# Shaping a nanobody against a Pseudomonas DUF6508 protein

A tyrosine stands on a helix at the centre of our site, with acidic and basic side chains on one side and a stretch of small residues on the other. It belongs to our target, a DUF6508 domain-containing protein from Pseudomonas, and our binder is a nanobody. Nothing here is measured: every structure and every effect on binding is a computed prediction.

Target sequence: MTLRPAVTSAMVSVILQYKPDIKALKEKGAQSAEWQESLDRLLYVLYGTGFITSFDWREAYKDIETQTLLPRYINKASLSEVRRLFIYHVRMDRFCTGHLEYIASSGVLDCLLDRLAKLKPV

Starting nanobody: QVQLVESGGGLVQAGGSLRLSCAVSGRTSSDVISGWFRQAPGKEREFVATIFAKDNLKLYADSVKGRFTISRDTAKNMVFLQMNSLKIEDTALYYCAVYLFRRGPNGRTRPDYEYWGQGTQVTVSS

The predicted pose of the binder on its target:
């Protein structure tokens, strides 16, 4: 178990099937409890496709600079950087209750999903 | 502890079929995700198919959609990959993976354990 799976167009397409749910909840102003099912499903898909593995997030976290969390940076991020930002936020949620809900409601998650859609491998 | 043993690989001509099996020993939960991944020589491991035990949702890589089918036998604690219309590019070492999820301290469902098999070789010849 030494290498995580490569990011493929198939993996990205599966992940993006859950983008509309995230957008709808954000637009209606969903509260933390309302996010749980959709974010849990997104997490299952991120792990199930291999986009995130349980072993990678410790190392990916070390390289994240604060400015890379901003939407303007996300809009220019590489595929590798987007993957690492997903890992960073998933890890932060383990330590900060409501973190994934915060990035979803603030629009940061939308930015990540939009960038992933633009970058997906051919 | 959970152990995964893949079987069913082998040499097959293009256009042929194989059925891979993954025997899962040990205790699992209703919140289990099972999947198949593959790694060809000189390439990175890639996602092939995933099945969610909770609602039987199935996800496929585009390159195998319509040709491969993932399934589970809950009573026997087995995961299968039916591979039809095999192509030379399907040649790879195929790994079974199982992810056990549980509710974490923050109420979020998260992976607790990730298990992988040793792999079974599939070789497709012209």
């Amino acid at each position: 178990m030494t290498l995580r799976p490569a990011v493929t167009s198939a993996m990205v397409s599966v992940i993006l099937q859950y983008k509309p749910d995230i957008k709808a909840l954000k637009e209606k102003g969903a509260q933390s409890a309302e996010w749980q099912e959709s974010l849990d499903r997104l997490l299952y898909v991120l792990y199930g496709t291999g986009f995130i593995t349980s072993f990678d997030w410790r190392e990916a976290y070390k390289d994240i600079e604060t400015q890379t969390l901003l939407p303007r940076y996300i809009n220019k991020a590489s595929l590798s950087e987007v993957r690492r930002l997903f890992i960073y936020h998933v890890r932060m949620d383990r330590f900060c209750t409501g973190h994934l809900e915060y990035i979803a409601s603030s629009g940061v998650l939308d930015c990540l999903l939009d960038r992933l859609a633009k970058l997906k491998p051919v | 502890q959970v152990q995964l043993v893949e079987s069913g690989g082998g040499l097959v001509q293009a256009g042929g079929s194989l059925r891979l099996s993954c025997a899962v020993s040990g205790r699992t939960s209703s919140d289990v995700i099972s999947g198949w991944f593959r790694q060809a020589p000189g390439k990175e491991r890639e996602f092939v198919a995933t099945i969610f035990a909770k609602d039987n949702l199935k996800l496929y890589a585009d390159s195998v959609k319509g040709r491969f089918t993932i399934s589970r036998d809950t009573a026997k604690n087995m995961v299968f990959l039916q591979m039809n219309s095999l192509k030379i590019e399907d040649t790879a070492l195929y790994y079974c993976a199982v992810y056990l999820f549980r509710r974490g301290p923050n109420g979020r469902t998260r992976p607790d354990y990730e298990y992988w098999g040793q792999g079974t070789q599939v070789t497709v010849s012209s």

Numbering runs sequentially along each chain and follows no antibody scheme. That tyrosine is target Tyr44. The nanobody's CDR1 and CDR2 loops gather around it, CDR3 reaches toward target Asp40, Tyr47 and Arg94, and the framework rests near target Pro5 and Thr49. Each step makes substitutions in the current lead, initially the starting nanobody, and is judged against it.

## p.Leu59Val + p.Glu114Lys

Leu59 in CDR2 rests on target Val14 and Val45. Glu114 in CDR3 lies against target Thr53 and hydrogen-bonds to the backbone of Ser54. If this pair were adopted, would it be worth keeping?

No, predicted binding declines sharply. The variant has no reliable placement on the target, so there are no new contacts to read. Either shortening a hydrophobic side chain or reversing a charge could be responsible.

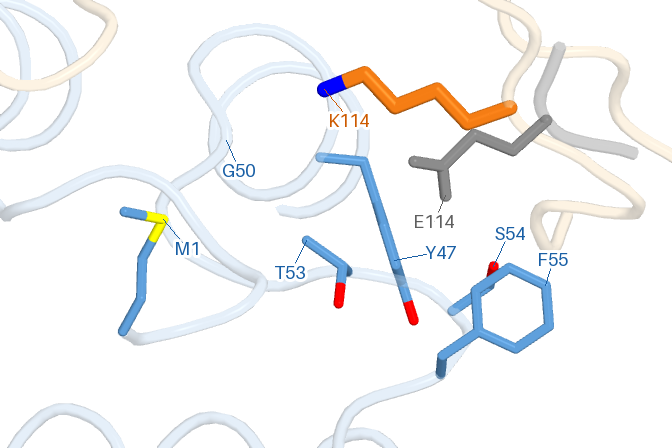
The site of p.Glu114Lys near target Tyr47, Thr53 and Ser54, with the old side chain gray, the new one orange and target residues blue. Here and below, any dashes link polar atoms that lie close in one sampled model; the discussion ignores those that don't recur across predictions.

## p.Asp31Ser + p.Phe52Leu

Asp31 in CDR1 touches and hydrogen-bonds to target Tyr44, while Phe52 in CDR2 covers target Arg41, Tyr44 and Val45. Would this variant be a stronger or a weaker candidate?

Neither; it seems equivalent in the prediction, and the current lead stays. Ser31 makes no lasting contact, and Leu52 keeps only Tyr44. The lost contacts apparently contribute little here.

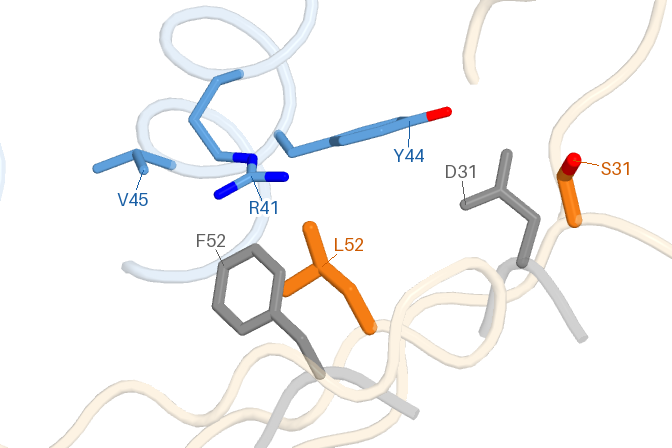
p.Asp31Ser and p.Phe52Leu beside target Arg41, Tyr44 and Val45.

## p.Phe52Met + p.Leu59Val

Phe52 and Leu59 share target Val45, with the first also touching Arg41 and Tyr44 and the second Val14. Does this pair improve complementarity at the interface?

No, modelled binding worsens. Met52 lets go of target Arg41, and Val59 of Val45. In CDR3, Phe101 leaves target Tyr47 and Thr109 leaves Tyr44, although Asp112 gains a salt bridge to target Arg94. Thinner hydrophobic packing is a plausible cause, but we cannot assign it to one substitution.

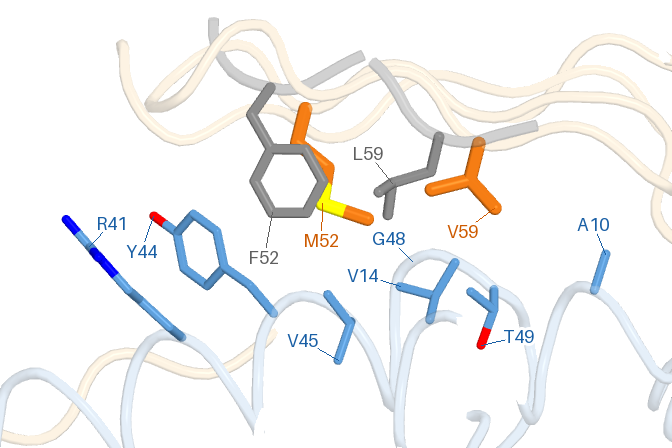
p.Phe52Met and p.Leu59Val near target Val14, Arg41, Tyr44 and Val45.

## p.Thr50Tyr + p.Pro111Ile

Thr50 in CDR2 sits on target Gly48 and hydrogen-bonds to its backbone. Pro111 in CDR3 leans on target Tyr47. Is this pair expected to increase affinity?

No, a decrease is expected. Tyr50 touches target Gly48 and Thr49 but loses the hydrogen bond, while Ile111 keeps Tyr47 and adds a backbone hydrogen bond to Arg94. Binder Asp55 also loses its salt bridge to target Arg41. Perhaps a large ring over a closely approached glycine pushes CDR2 away.

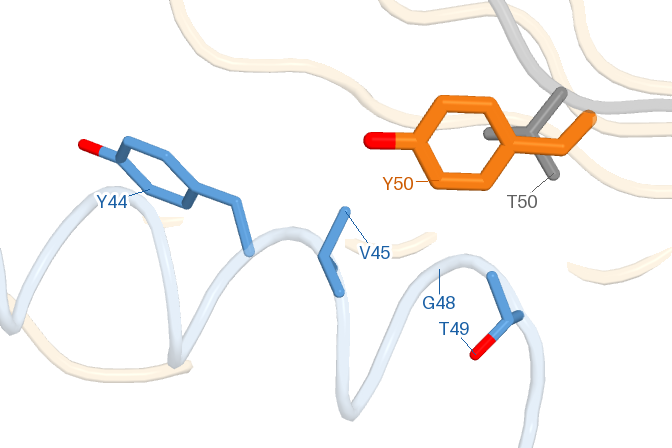
p.Thr50Tyr facing target Tyr44, Val45, Gly48 and Thr49.

## p.Asp31Glu + p.Ile33Thr

Both CDR1 residues touch target Tyr44, Asp31 with a hydrogen bond as well. Would these substitutions be worth keeping for binding purposes?

No, computed binding declines. Glu31 only grazes the tyrosine, and Thr33 has no persistent contact. Since Asp31 was replaced earlier without evident cost, suspicion falls on losing the hydrophobic Ile33.

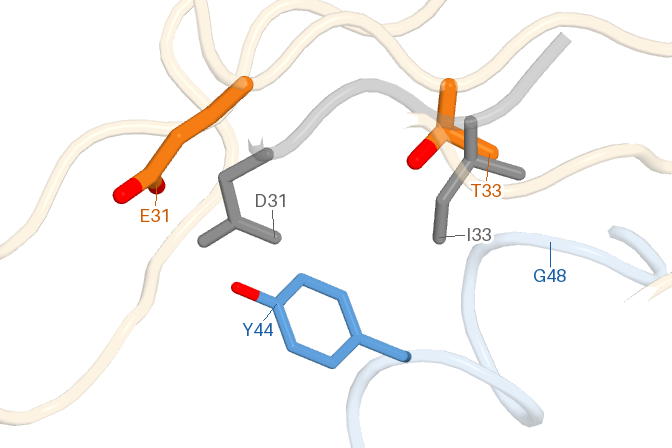
p.Asp31Glu and p.Ile33Thr near target Tyr44 and Gly48.

## p.Ile33Glu

Now Ile33, which lies against target Tyr44, changes alone. Would glutamate make a stronger or a weaker candidate?

Weaker, the prediction suggests. Glu33 still reaches the ring, but neighbouring Asp31 loses its hold on it. Both polar replacements at position 33 have appeared in poorer designs, which suggests that this edge of the tyrosine prefers a nonpolar partner.

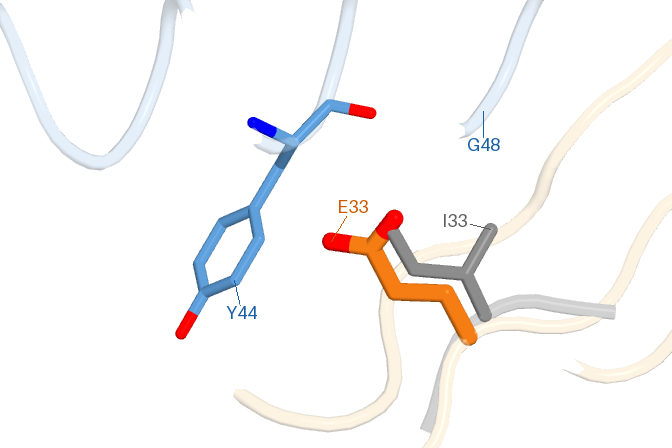
p.Ile33Glu next to target Tyr44 and Gly48.

## p.Leu57Phe + p.Arg108Gly

Leu57 in CDR2 touches target Arg41. Arg108 in CDR3 forms salt bridges with target Asp40, Asp93 and Glu101, and brushes Leu43 and Leu100. Does this pair improve complementarity?

No, predicted binding is essentially unchanged, so the current lead stays. Phe57 keeps Arg41, while Gly108 merely skims target Arg94. Binder Arg103 now pairs with target Asp40, and Phe101 reaches target Leu43, which may compensate for the missing arginine.

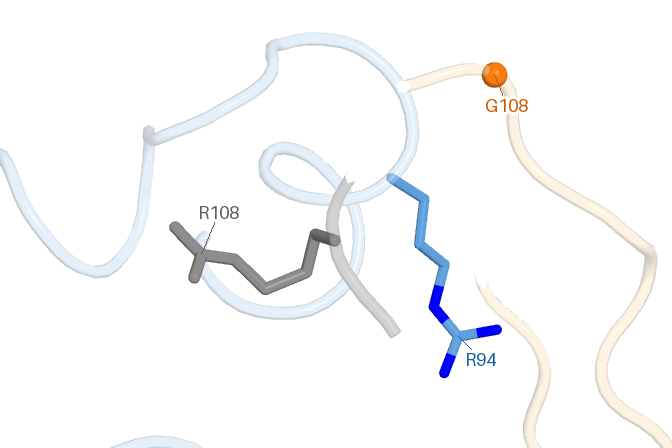
p.Arg108Gly near target Arg94, with the old binder superimposed on the new pose.

## p.Leu59Val

Leu59, spanning target Val14 and Val45, now changes by itself. Is valine expected to increase affinity?

No, a decrease is expected. Val59 retains Val14 but falls short of Val45, and new CDR3 contacts do not make up for it. Leucine's reach seems to matter. This could explain the decline alongside p.Phe52Met, while the much larger loss in the first step suggests that Lys114 did additional harm.

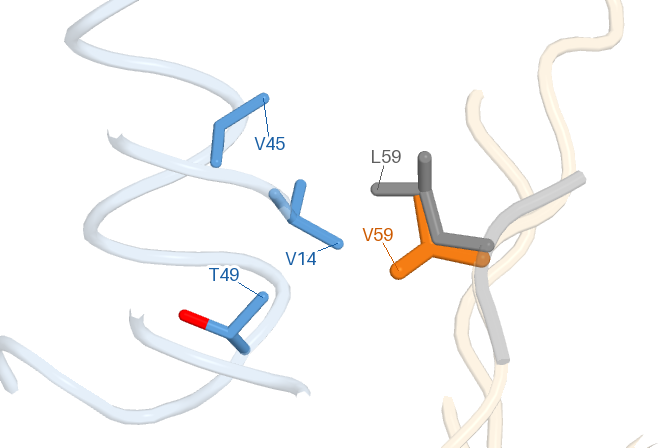
p.Leu59Val among target Val14, Val45 and Thr49.

## p.Phe52Trp + p.Arg108Asn

Phe52 covers target Arg41, Tyr44 and Val45, and Arg108 engages the acidic cluster of target Asp40, Asp93 and Glu101. Would this pair be worth adopting?

Not especially; modelled binding barely changes, and we leave it aside. Trp52 keeps Arg41 and Tyr44, while Asn108 has only glancing contact with target Gln36, Asp93 and Glu101. Again the salt bridges seem dispensable, perhaps because charged groups near the surface are nearly as well satisfied by water.

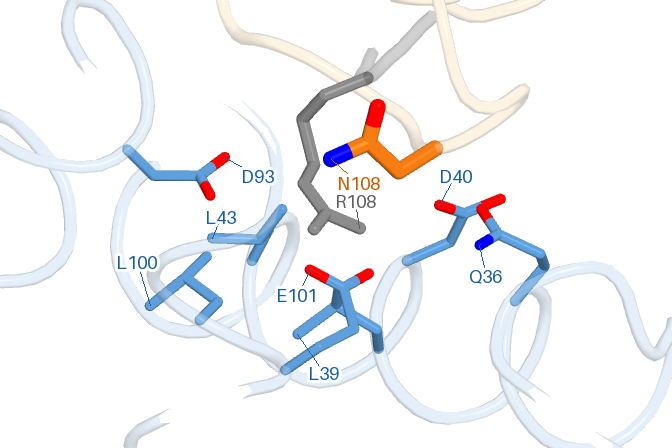
p.Arg108Asn near target Gln36, Asp40, Asp93 and Glu101.

## p.Asp55Gly + p.Pro111Ile

Asp55 in CDR2 forms a salt bridge with target Arg41, and Pro111 rests on target Tyr47. Would this variant be a stronger or a weaker candidate?

Weaker, it seems from the computation. Gly55 has no stable contact, while Ile111 still touches Tyr47. Both variants containing Ile111 have fared worse, but both also lose the Asp55 salt bridge, so the two explanations remain entangled.

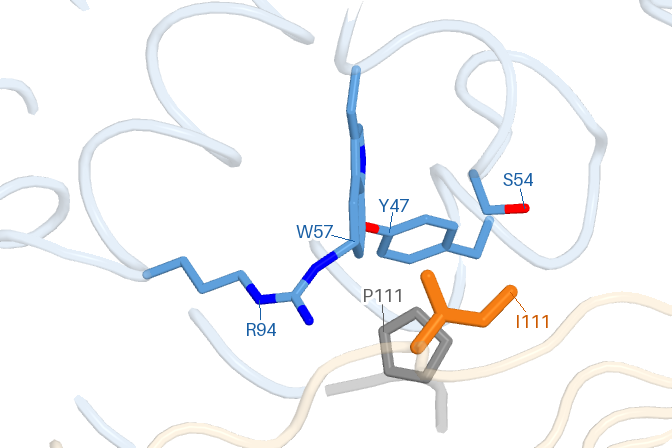
p.Pro111Ile beside target Tyr47, Ser54, Trp57 and Arg94.

## p.Pro111Phe + p.Glu114Asp

Pro111 touches target Tyr47, and Glu114 meets target Thr53 and the backbone of Ser54. Does this pair improve complementarity?

Yes, predicted binding improves, and this becomes the current lead. Phe111 lies against target Tyr47 and Ser54, with a backbone hydrogen bond to Arg94, and Asp114 hydrogen-bonds to Ser54. Binder Tyr99 also bonds to the backbone of target Tyr47, and Phe101 reaches target Leu43. A broad ring and a shorter acid may seat CDR3 more snugly, though neither is tested alone.

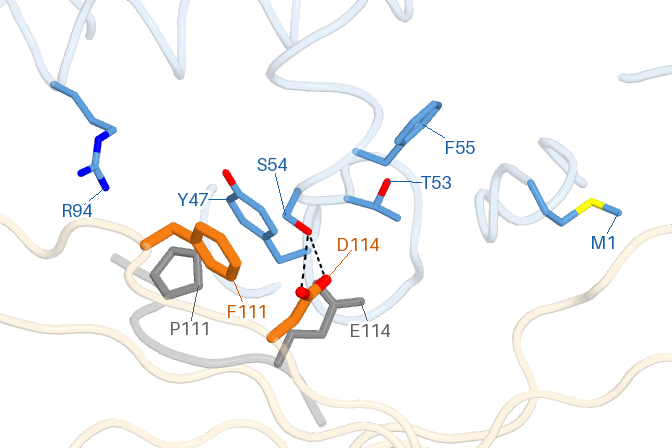
p.Pro111Phe and p.Glu114Asp near target Tyr47, Thr53, Ser54 and Arg94.

## p.Phe52Arg + p.Thr109Pro

In the current lead, Phe52 touches target Tyr44 and Val45. Thr109 in CDR3 lies against target Asp40 and Tyr44 and hydrogen-bonds to both. Is this pair expected to increase affinity?

No, a decrease is expected. Arg52 stays on Tyr44, adding a backbone hydrogen bond to it and a salt bridge to Asp40, while Pro109 hardly reaches Asp40. In the framework, binder Phe37 and Arg45 lose their contacts with target Leu3, Pro5 and Ala6. The nanobody may have shifted toward the new charge pair at the expense of that distant support.

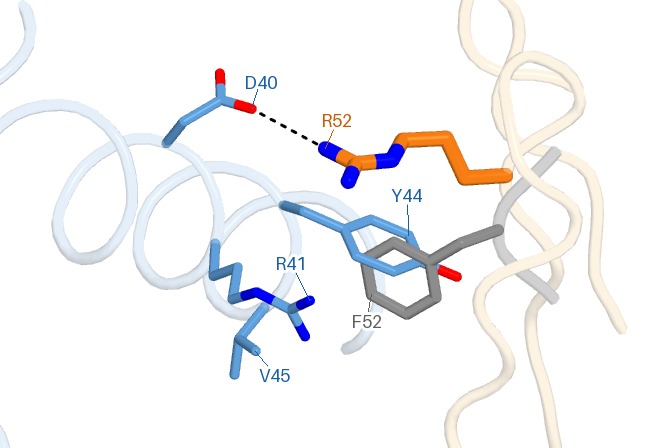
p.Phe52Arg near target Asp40, Arg41, Tyr44 and Val45.

## p.Phe52Leu + p.Arg108Tyr

Phe52 sits on target Tyr44 and Val45, while Arg108 touches target Gln36 and pairs with Asp40, Asp93 and Glu101. Would these substitutions be worth keeping?

No, computed binding declines. Leu52 keeps Tyr44, with a backbone hydrogen bond, but loses Val45. Tyr108 meets target Gln36 and Leu39 and hydrogen-bonds to Glu101. Leu52 and smaller residues at 108 were tolerated in the starting design, so the bulky ring is a suspect, especially as binder Tyr99 and Phe101 lose their recent gains.

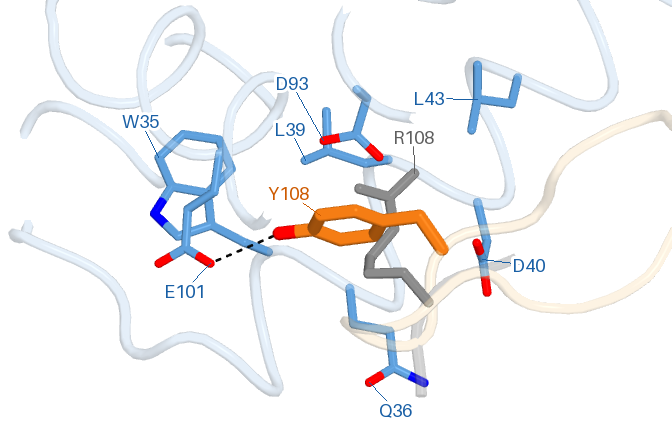
p.Arg108Tyr among target Gln36, Leu39, Asp40, Asp93 and Glu101.

## p.Gly107Leu

Gly107 in CDR3 hydrogen-bonds through its backbone to target Gln36. Would leucine make a stronger or a weaker candidate?

Far weaker, according to the prediction, which finds no dependable binding arrangement. Glycine allows backbone angles that other residues resist, so leucine may disrupt the turn of the loop. Without a reliable structure, that remains an inference.

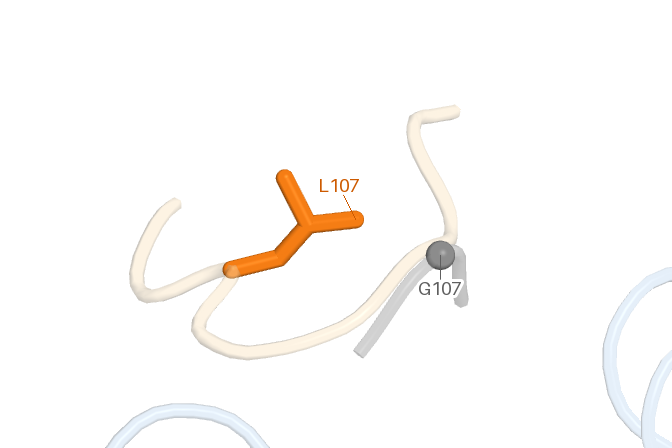
p.Gly107Leu with the variant superimposed on the earlier design's pose, where no target residue is near enough to draw.

## p.Phe101Tyr + p.Thr109Ile

Phe101 in CDR3 touches target Leu43, Tyr44 and Tyr47, and Thr109 hydrogen-bonds to target Asp40 and Tyr44. Does this pair improve complementarity?

No, modelled binding is about the same, and the current lead stands. Tyr101 retains only Tyr44, while Ile109 gives up the hydrogen bonds and fits against Asp40, Leu43 and Tyr44. A loss at one position may offset a gain at the other.

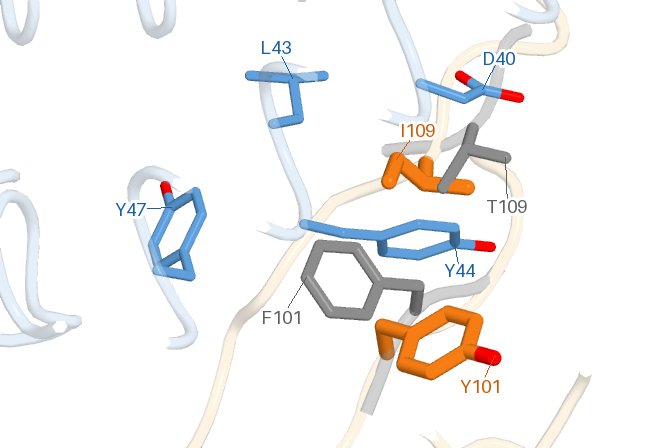
p.Phe101Tyr and p.Thr109Ile against target Asp40, Leu43, Tyr44 and Tyr47.

## p.Thr109Asp

Thr109, bonded to target Asp40 and Tyr44, now changes alone. Is aspartate expected to increase affinity?

No; no real change is expected, and it is not carried forward. Asp109 keeps a hydrogen bond to Tyr44 but leaves the like-charged Asp40. Binder Phe101 loses target Leu43 and Tyr47, while Leu59 regains target Val45. Threonine's bonds to Asp40 appear to be expendable.

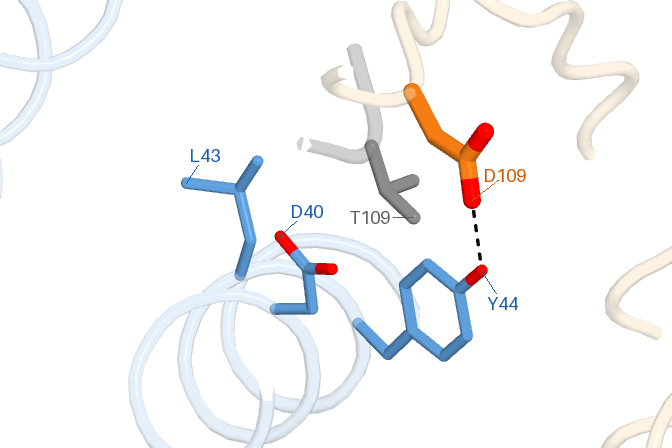
p.Thr109Asp beside target Asp40, Leu43 and Tyr44.

## p.Thr109Pro

We start again from Thr109 and its hydrogen bonds to target Asp40 and Tyr44, with Phe52 left in place. If proline were adopted, would it be worth keeping?

Yes, predicted binding improves, and this becomes the current lead. Pro109 nestles against target Asp40, Leu43 and Tyr44, and binder Leu59 regains target Val45, although Gly107 loses its bond to target Gln36. Isoleucine touched the same residues without a net gain in its pair, so proline's stiffening of the loop may be what helps. The earlier variant with Pro109 differs only by p.Phe52Arg, which implicates the arginine in that decline.

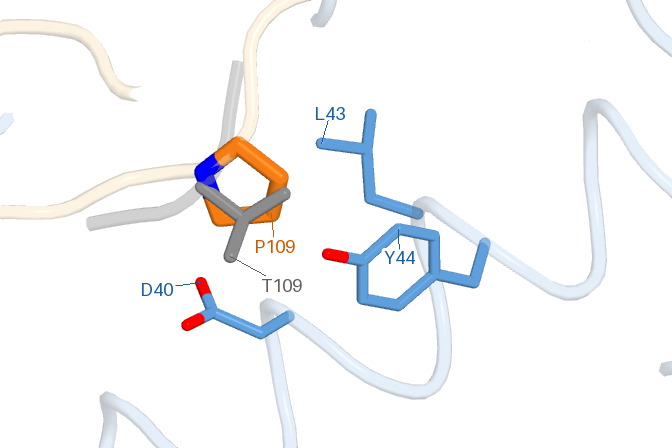
p.Thr109Pro against target Asp40, Leu43 and Tyr44.

## What does this target want from a binder?

The best design overall carries p.Thr109Pro + p.Pro111Phe + p.Glu114Asp, all in CDR3. It is predicted to bind far better than the starting nanobody, though confidence in its modelled interface is only moderate.

Final nanobody: QVQLVESGGGLVQAGGSLRLSCAVSGRTSSDVISGWFRQAPGKEREFVATIFAKDNLKLYADSVKGRFTISRDTAKNMVFLQMNSLKIEDTALYYCAVYLFRRGPNGRPRFDYDYWGQGTQVTVSS

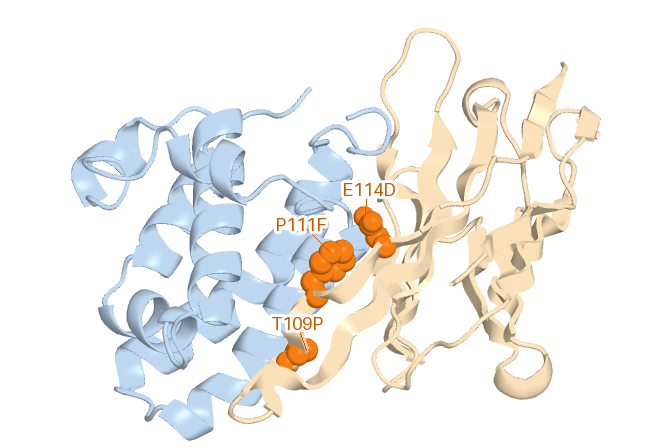
The whole final complex, with the target pale blue, the binder pale orange and the side chains that differ from the start as orange spheres.

The predictions favor a nonpolar surround for target Tyr44, supplied by binder Ile33, Phe52, Phe101 and Pro109, and a side chain with leucine's reach at 59 to span target Val14 and Val45. Near target Tyr47 and Ser54, they favor an aromatic ring at binder position 111 together with a short acid at 114.

The favored design also keeps a small Thr50 over target Gly48, Asp55 opposite target Arg41, and the framework against target Leu3, Pro5, Ala6 and Thr49, though none of these is tested alone. Binder Asp31 and Arg108 seem more negotiable, despite the arginine's conspicuous salt bridges.

The clearest things to avoid in the binder are leucine in place of Gly107, valine at 59, glutamate at 33 and arginine at 52. Lysine at 114, tyrosine at 50 or 108, and isoleucine at 111 are suspect on evidence from pairs. Overall, the predictions favor close packing and a well-shaped CDR3 over added charge pairs.